# Mutating a minibinder against a cysteine-rich secretory protein family member

The target is a cysteine-rich secretory protein family protein from Nitrobacteraceae, or possibly one domain of it.

Target sequence: MPSRPWRVRPTMAGAVSAYRKAHGLSAVKLDGRLSAAARKQAQAMAATGSISHSAGGSFSSRMAPLRRRGAAENIGAGFLTYAEMLKEWENSTGHRENLLLPAVRRIGVAFVDNPKSPYRKFWAMVLTD

Starting binder: MNRKRRRYRLPATPEVHRRVREAFRALGPKANQVMAVSESPTGELYVKLRPNADPALRARVRAILER

The predicted pose of the binder on its target:
Amino acid sequence: MPSRPWRVRPTMAGAVSAYRKAHGLSAVKLDGRLSAAARKQAQAMAATGSISHSAGGSFSSRMAPLRRRGAAENIGAGFLTYAEMLKEWENSTGHRENLLLPAVRRIGVAFVDNPKSPYRKFWAMVLTD
Amino acid sequence: MNRKRRRYRLPATPEVHRRVREAFRALGPKANQVMAVSESPTGELYVKLRPNADPALRARVRAILER
Repeated sequence: MPSRPWRVRPTMAGAVSAYRKAHGLSAVKLDGRLSAAARKQAQAMAATGSISHSAGGSFSSRMAPLRRRGAAENIGAGFLTYAEMLKEWENSTGHRENLLLPAVRRIGVAFVDNPKSPYRKFWAMVLTD
Repeated sequence: MNRKRRRYRLPATPEVHRRVREAFRALGPKANQVMAVSESPTGELYVKLRPNADPALRARVRAILER
């Protein structure tokens, strides 16, 4: 008789997995090291007040410590929720292609809010095998 | 002529980045109630104008982005 799980919300891994399964692809799991990498990128964008894939350093230098065969990244700013972010990325060609990369098995996701920026929240998702 | 346009797919050049920053700054503290932006790995900026935001503020953003 559990009416709802303890503090469980639809996870980003669950939402991305549902989207991928609808396209014939495998589920993904949330990875803490990837989320830490995503948070560092979001922190860098928040600190500069600008959106950039190079904000926290080059993509290759940021991904190298993770020791993955392949990596991709989606970024954004101004979204209010993870659900909005994901929906917009599903409707954006390059971002959608990253969500649907066949080899992806793990994601990390984070945002950082900067109240002094009109962008407010800066969002990043890292996707790897 | 695109008075209802709510989505932009723009090249991620320094000029376009500047216009997007200008639009966010012009709206000030309410900017994220009006718009959001993503940058694709392929060098494009995607801008969304929220359908339930103040139409006057959306029009202001359009004027900046479409210069």

All the structures and binding effects described here come from computation, and none has been measured.

## Round 1: R50W

Binder loop residue R50 forms a salt bridge with target E84, hydrogen-bonds to the G78 backbone and rests against L80. The R50W variant is predicted to be less able to bind than the starting design, which remains the baseline.

Tryptophan lies against target F79 and E84, and binder K48 also loses its salt bridge to E84. The ring probably cannot make up for the lost polar pairings.

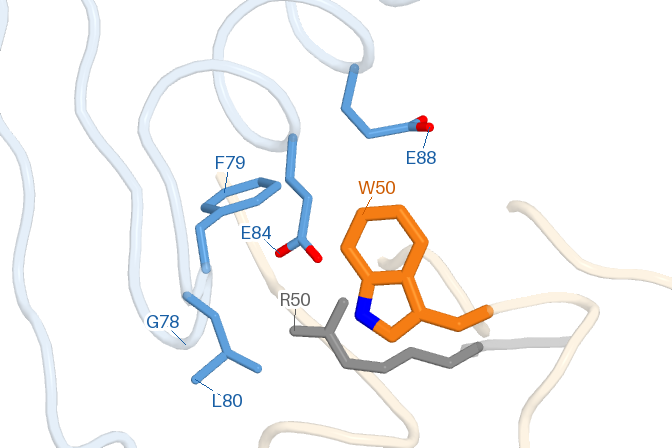
R50W, with the old side chain in gray, the new one in orange, and target G78, F79, L80, E84 and E88 in blue. Dashes in these pictures mark polar contacts in a single prediction; a bond that most other predictions lack is treated as absent in the text.

## Round 2: R7T

R7, on the binder's first strand, forms a salt bridge with target E88. With R7T, computed binding comes out much weaker than for the baseline.

Threonine makes no lasting contact with the target. A short, branched side chain may fit poorly here, though this round cannot separate shape from charge.

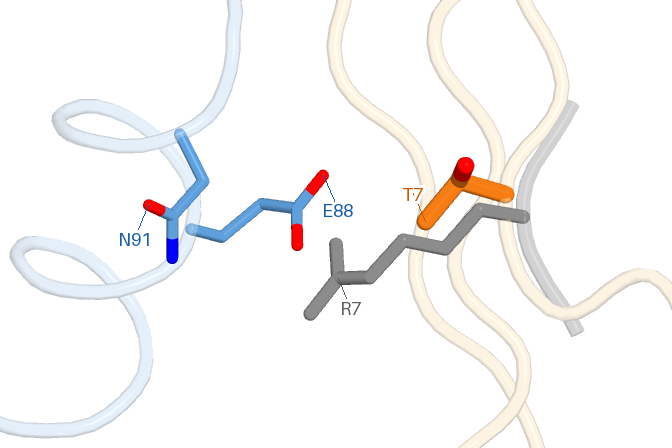
R7T beside target E88 and N91.

## Round 3: Y46R

Y46, on the binder's third strand, sits against target S92 and H95. Once Y46R is in the sequence, affinity is expected to be far lower.

Arginine still touches S92 and adds a hydrogen bond to it, but leaves H95, while binder S38 loses its hydrogen bond to target W89. The flat tyrosine ring probably fills this patch better than a flexible, charged chain.

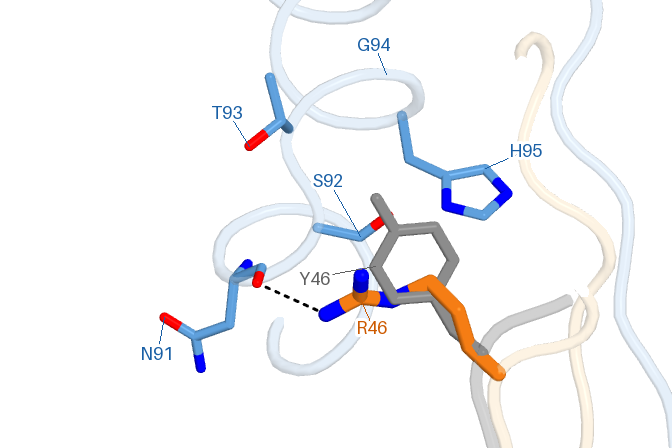
Y46R with the target stretch from N91 to H95.

## Round 4: R7T/T42S

Binder R7 pairs with target E88, while binder loop residue T42 only grazes target G94. The R7T/T42S variant is predicted to leave the binder much less able to bind.

Neither new residue holds a contact with the target. R7T alone is enough for a large loss, and T42S shows no sign of rescuing it.

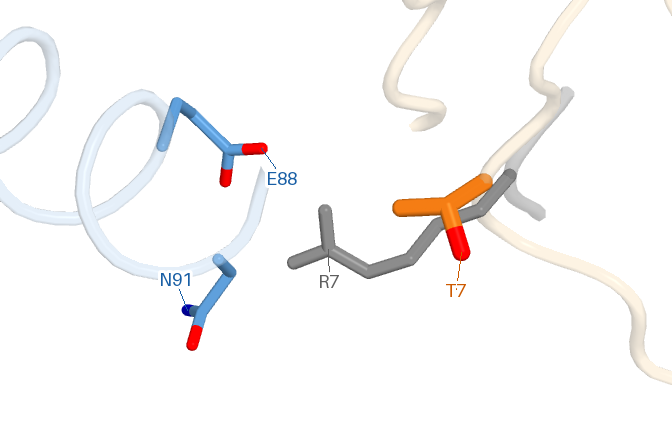
The R7T mutation near target E88 and N91.

## Round 5: H17L/A31L

H17, in the binder's first helix, touches target I51, and binder loop residue A31 lies against target P118. With H17L/A31L, modelled binding comes out far weaker than for the baseline.

The binder can no longer be placed reliably on the target, so there are no new contacts to interpret. Leucine might crowd P118, but this round cannot assign the loss to either mutation.

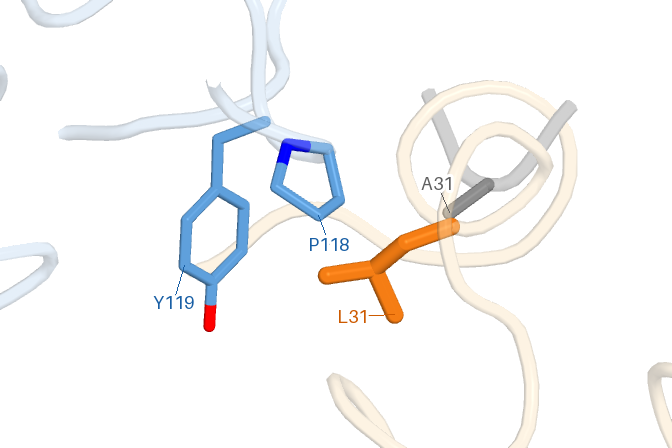
A31L next to target P118 and Y119.

## Round 6: S38E

S38, on the binder's second strand, hydrogen-bonds to target W89. Once S38E is in place, predicted affinity is far lower.

Glutamate reaches target F79 and hydrogen-bonds to H95, but gives up the W89 bond and brings its negative charge close to E88. Binder N32 and V37 also lose some packing. Charge repulsion and extra bulk in the middle of the interface are the likely causes.

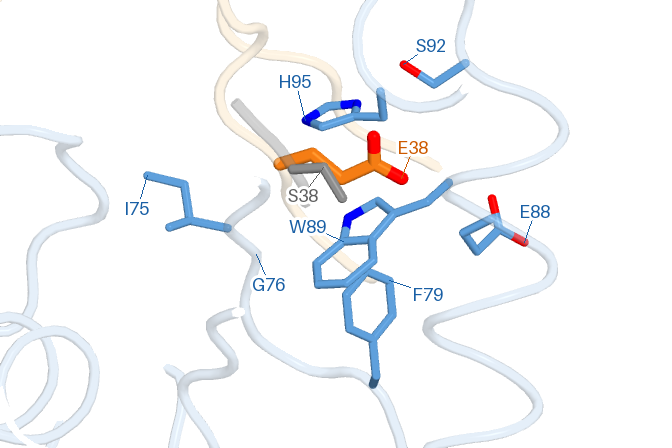
S38E among target residues including F79, E88, W89 and H95.

## Round 7: Q33N

Binder loop residue Q33 has no persistent contact with the target. The Q33N variant is expected to be less able to bind.

Asparagine makes no lasting contact either. Its binder neighbour N32 trades packing against target G78 for a hydrogen bond to the Y119 backbone, and binder V37 picks up target I51. The loop may shift, but the contacts do not clearly explain the loss.

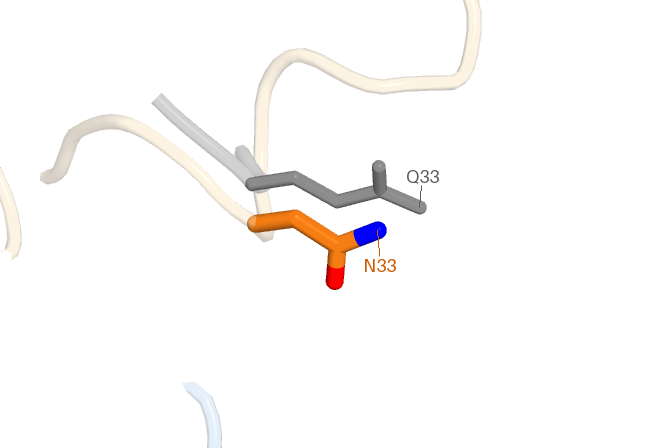
Q33N, with no target residue near enough to show.

## Round 8: R7H/R25H

Binder R7 makes the salt bridge to target E88, and R25, in the binder's first helix, just brushes target P118. With R7H/R25H, computed binding comes out stronger, and this variant becomes the baseline.

H7 only skims E88, whereas H25 settles against P118. Binder V37 and L45 also gain contact with target I51. Aromatic rings often pack well against proline, which could explain the gain, although the mutations arrive together. The salt bridge from position 7 appears dispensable.

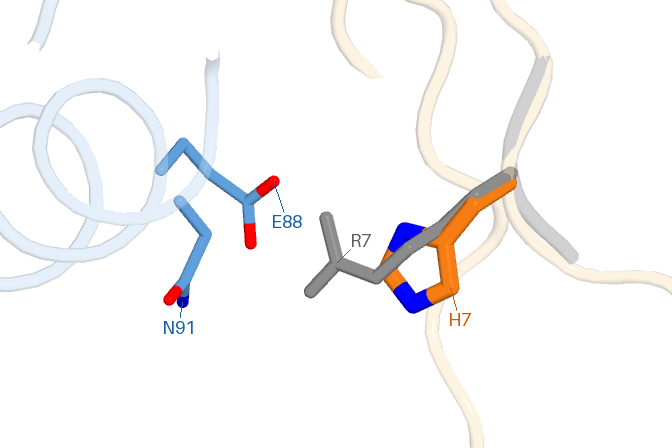
R7H alongside target E88 and N91.

## Round 9: F24W/Y46E

Binder helix residue F24 rests on target P118 and Y119, and in this baseline binder Y46 lies against target S92. Once F24W/Y46E is in the sequence, affinity is predicted to be much lower.

Tryptophan keeps the old partners and adds target G78, while glutamate hydrogen-bonds to S92. Binder A31 loses target P118, and binder N32 loses target G78 and R120. The larger ring may displace that loop, but removing the tyrosine could also account for the result.

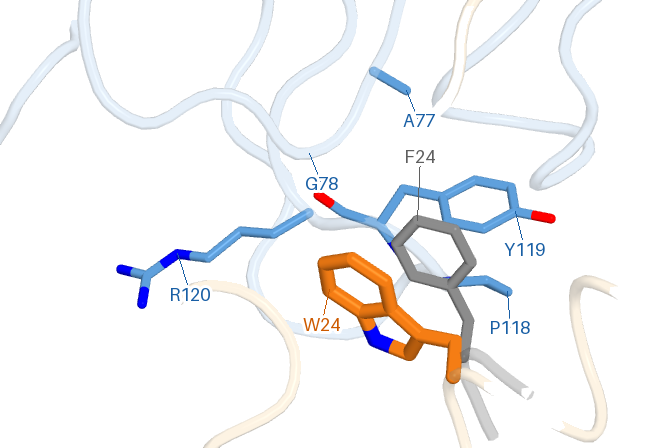
F24W with target A77, G78, P118, Y119 and R120.

## Round 10: A31I

Binder A31 sits against target P118. The A31I variant is predicted to leave the binder far less able to engage the target.

No dependable bound arrangement emerges, so any reason is tentative. The space beside P118 may fit a methyl group and little more, which would also agree with the result for H17L/A31L.

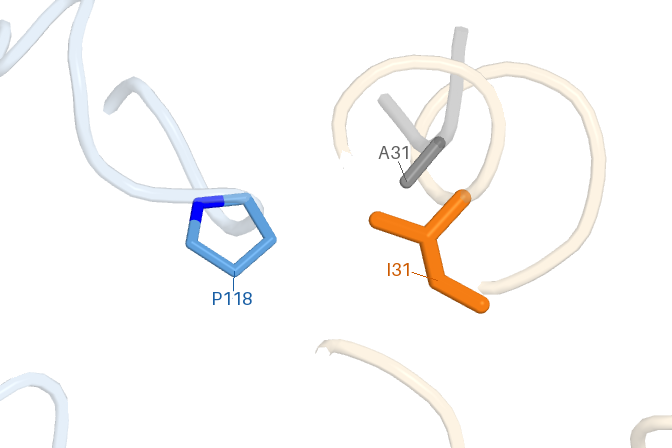
A31I beside target P118.

## Round 11: F24H/E39Q

Binder F24 covers target P118 and Y119. E39, on the binder's second strand, touches target I51 and I75, pairs backbone to backbone with I75, and has backbone hydrogen bonds with H53 and H95. With F24H/E39Q, modelled binding comes out much weaker than for the baseline.

The complex is too uncertain to read contacts from. A smaller, more polar ring at position 24 or the loss of charge at 39 could be responsible, and the two cannot be told apart.

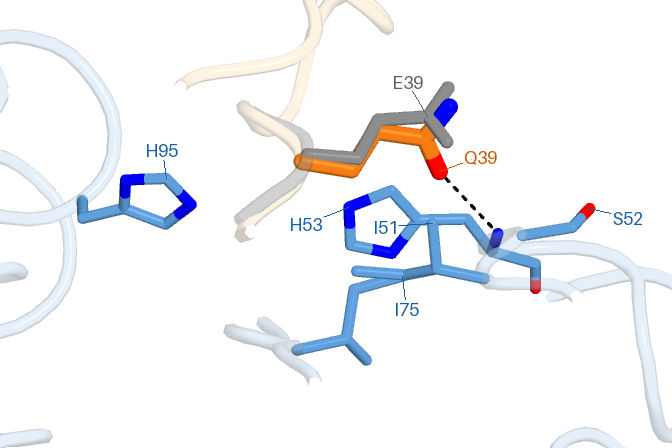
E39Q among target I51, S52, H53, I75 and H95.

## Round 12: Y46E

Binder Y46, which leans on target S92, now changes alone. Once Y46E is in place, expected affinity is far lower.

Glutamate hydrogen-bonds to S92, and binder P41 gains contact with target H95. Both arginine and glutamate make that hydrogen bond and fare badly, which suggests that the missing ring matters more than the sign of the charge. Y46E could also explain round 9 by itself, leaving the effect of F24W unknown.

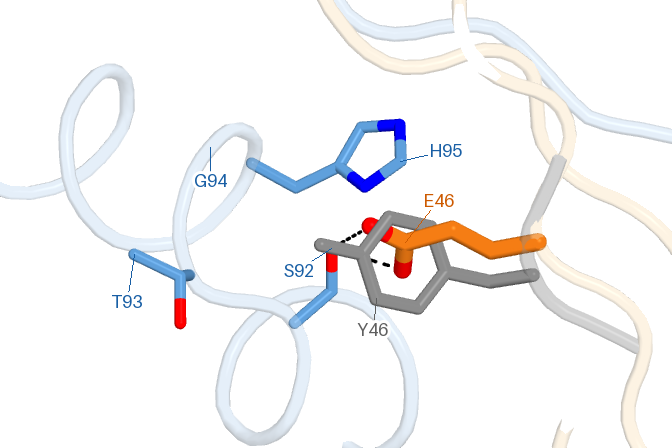
Y46E near target S92, T93, G94 and H95.

## Round 13: R21H

In the baseline, binder helix residue R21 makes only glancing contact with target Y119. The R21H variant is predicted to be better able to bind, so it joins R7H/R25H in the baseline.

Histidine hydrogen-bonds to Y119. Binder S40 regains a backbone hydrogen bond with target H95, while binder P41 and L45 lose contact with target G94 and I51, respectively. A compact ring probably presents a partner to the tyrosine more steadily than a long, mobile arginine does.

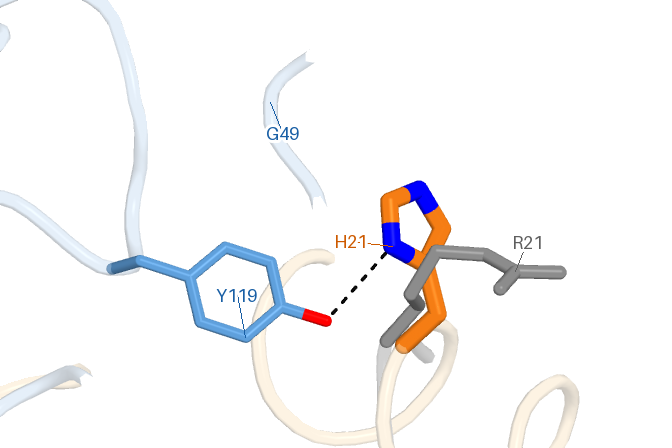
R21H with target G49 and Y119.

## Round 14: V37L

V37, on the binder's second strand, pairs its backbone with target A77 and nestles against A77 and Y119. With V37L, computed binding comes out weaker than for the baseline.

Leucine keeps the backbone hydrogen bond, but its side chain moves to target I51. Valine's beta-branched shape probably suits both the strand and the space by A77 and Y119 better.

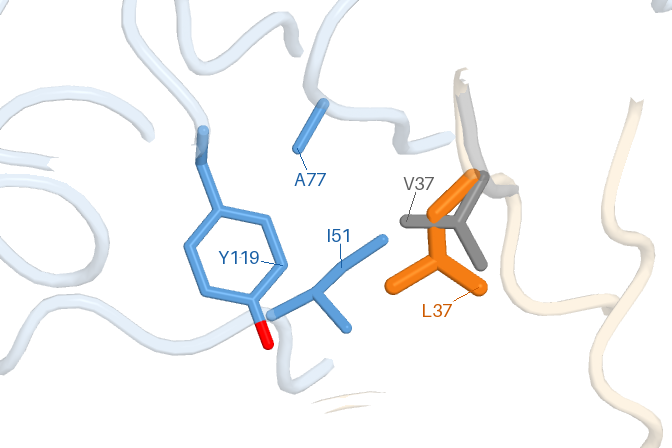
V37L among target I51, A77 and Y119.

## Round 15: N32L/S40M

Binder loop residue N32 touches target L80 and R120, and binder strand residue S40 has a backbone hydrogen bond with target H95. Once N32L/S40M is in the sequence, affinity is predicted to be much lower.

Leucine keeps those neighbours and adds target G78. Methionine lies against target G94 and H95, but the hydrogen bond disappears. Extra hydrophobic bulk may disturb a close polar fit, though neither mutation is tested alone.

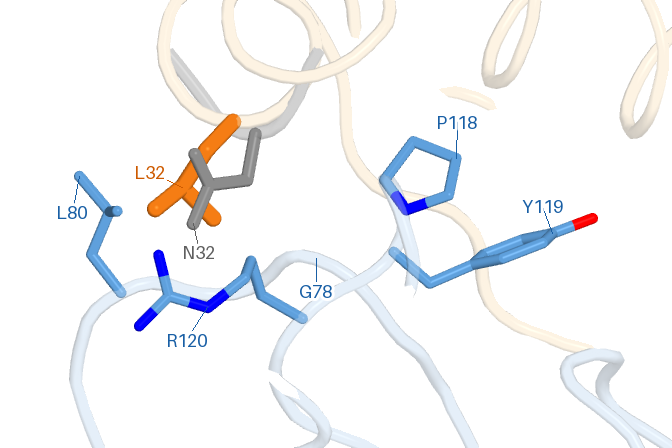
N32L with target G78, L80, P118, Y119 and R120.

## Round 16: H7R

Binder H7 hardly reaches target E88, and H7R restores the starting residue. The variant is expected to be about as able to bind as the baseline, which keeps H7.

Arginine re-forms the salt bridge with E88 to no clear benefit, so the loss with threonine probably reflects something beyond charge, perhaps reach or shape. The tie also points to R25H as the likelier source of the gain in round 8, although H21 is now present too.

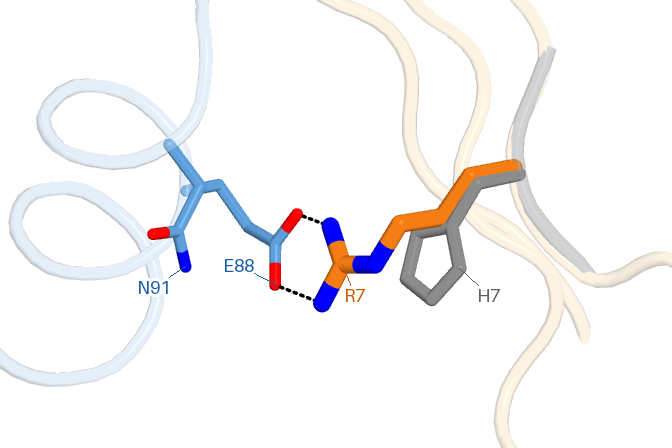
H7R next to target E88 and N91.

## The resulting design

The best design is R7H/R21H/R25H, from round 13. It is predicted to bind far better than the starting design, and its interface is modelled with confidence.

Final sequence: MNRKRRHYRLPATPEVHRRVHEAFHALGPKANQVMAVSESPTGELYVKLRPNADPALRARVRAILER

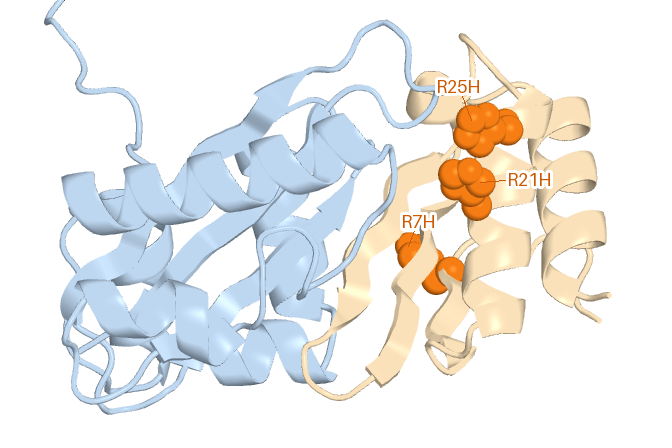
The final complex, with the target in pale blue, the binder in pale orange and the R7H/R21H/R25H side chains as orange spheres.

## What this target wants from a binder

The predictions favor a binder strand, A36 to S40, that pairs with the target backbone through V37 to target A77 and E39 to target I75. Valine is preferred to leucine at 37. At 38, a small hydrogen-bonding serine suits target W89, while a glutamate near target E88 is best avoided.

Around target P118 and Y119, the favored binder offers rings from its helix: histidine at 21 for a hydrogen bond, with F24 and H25 for packing. Binder position 31 does best kept small. Against target S92 and H95, tyrosine at binder position 46 is strongly preferred to either charged replacement.

Binder K48 and R50 supply positive charge for target E84 and E88, and tryptophan is a poor substitute at 50. Binder position 7 accepts arginine or histidine, but not threonine. The predictions also favor keeping binder Q33 and avoiding the paired hydrophobic swap at N32 and S40.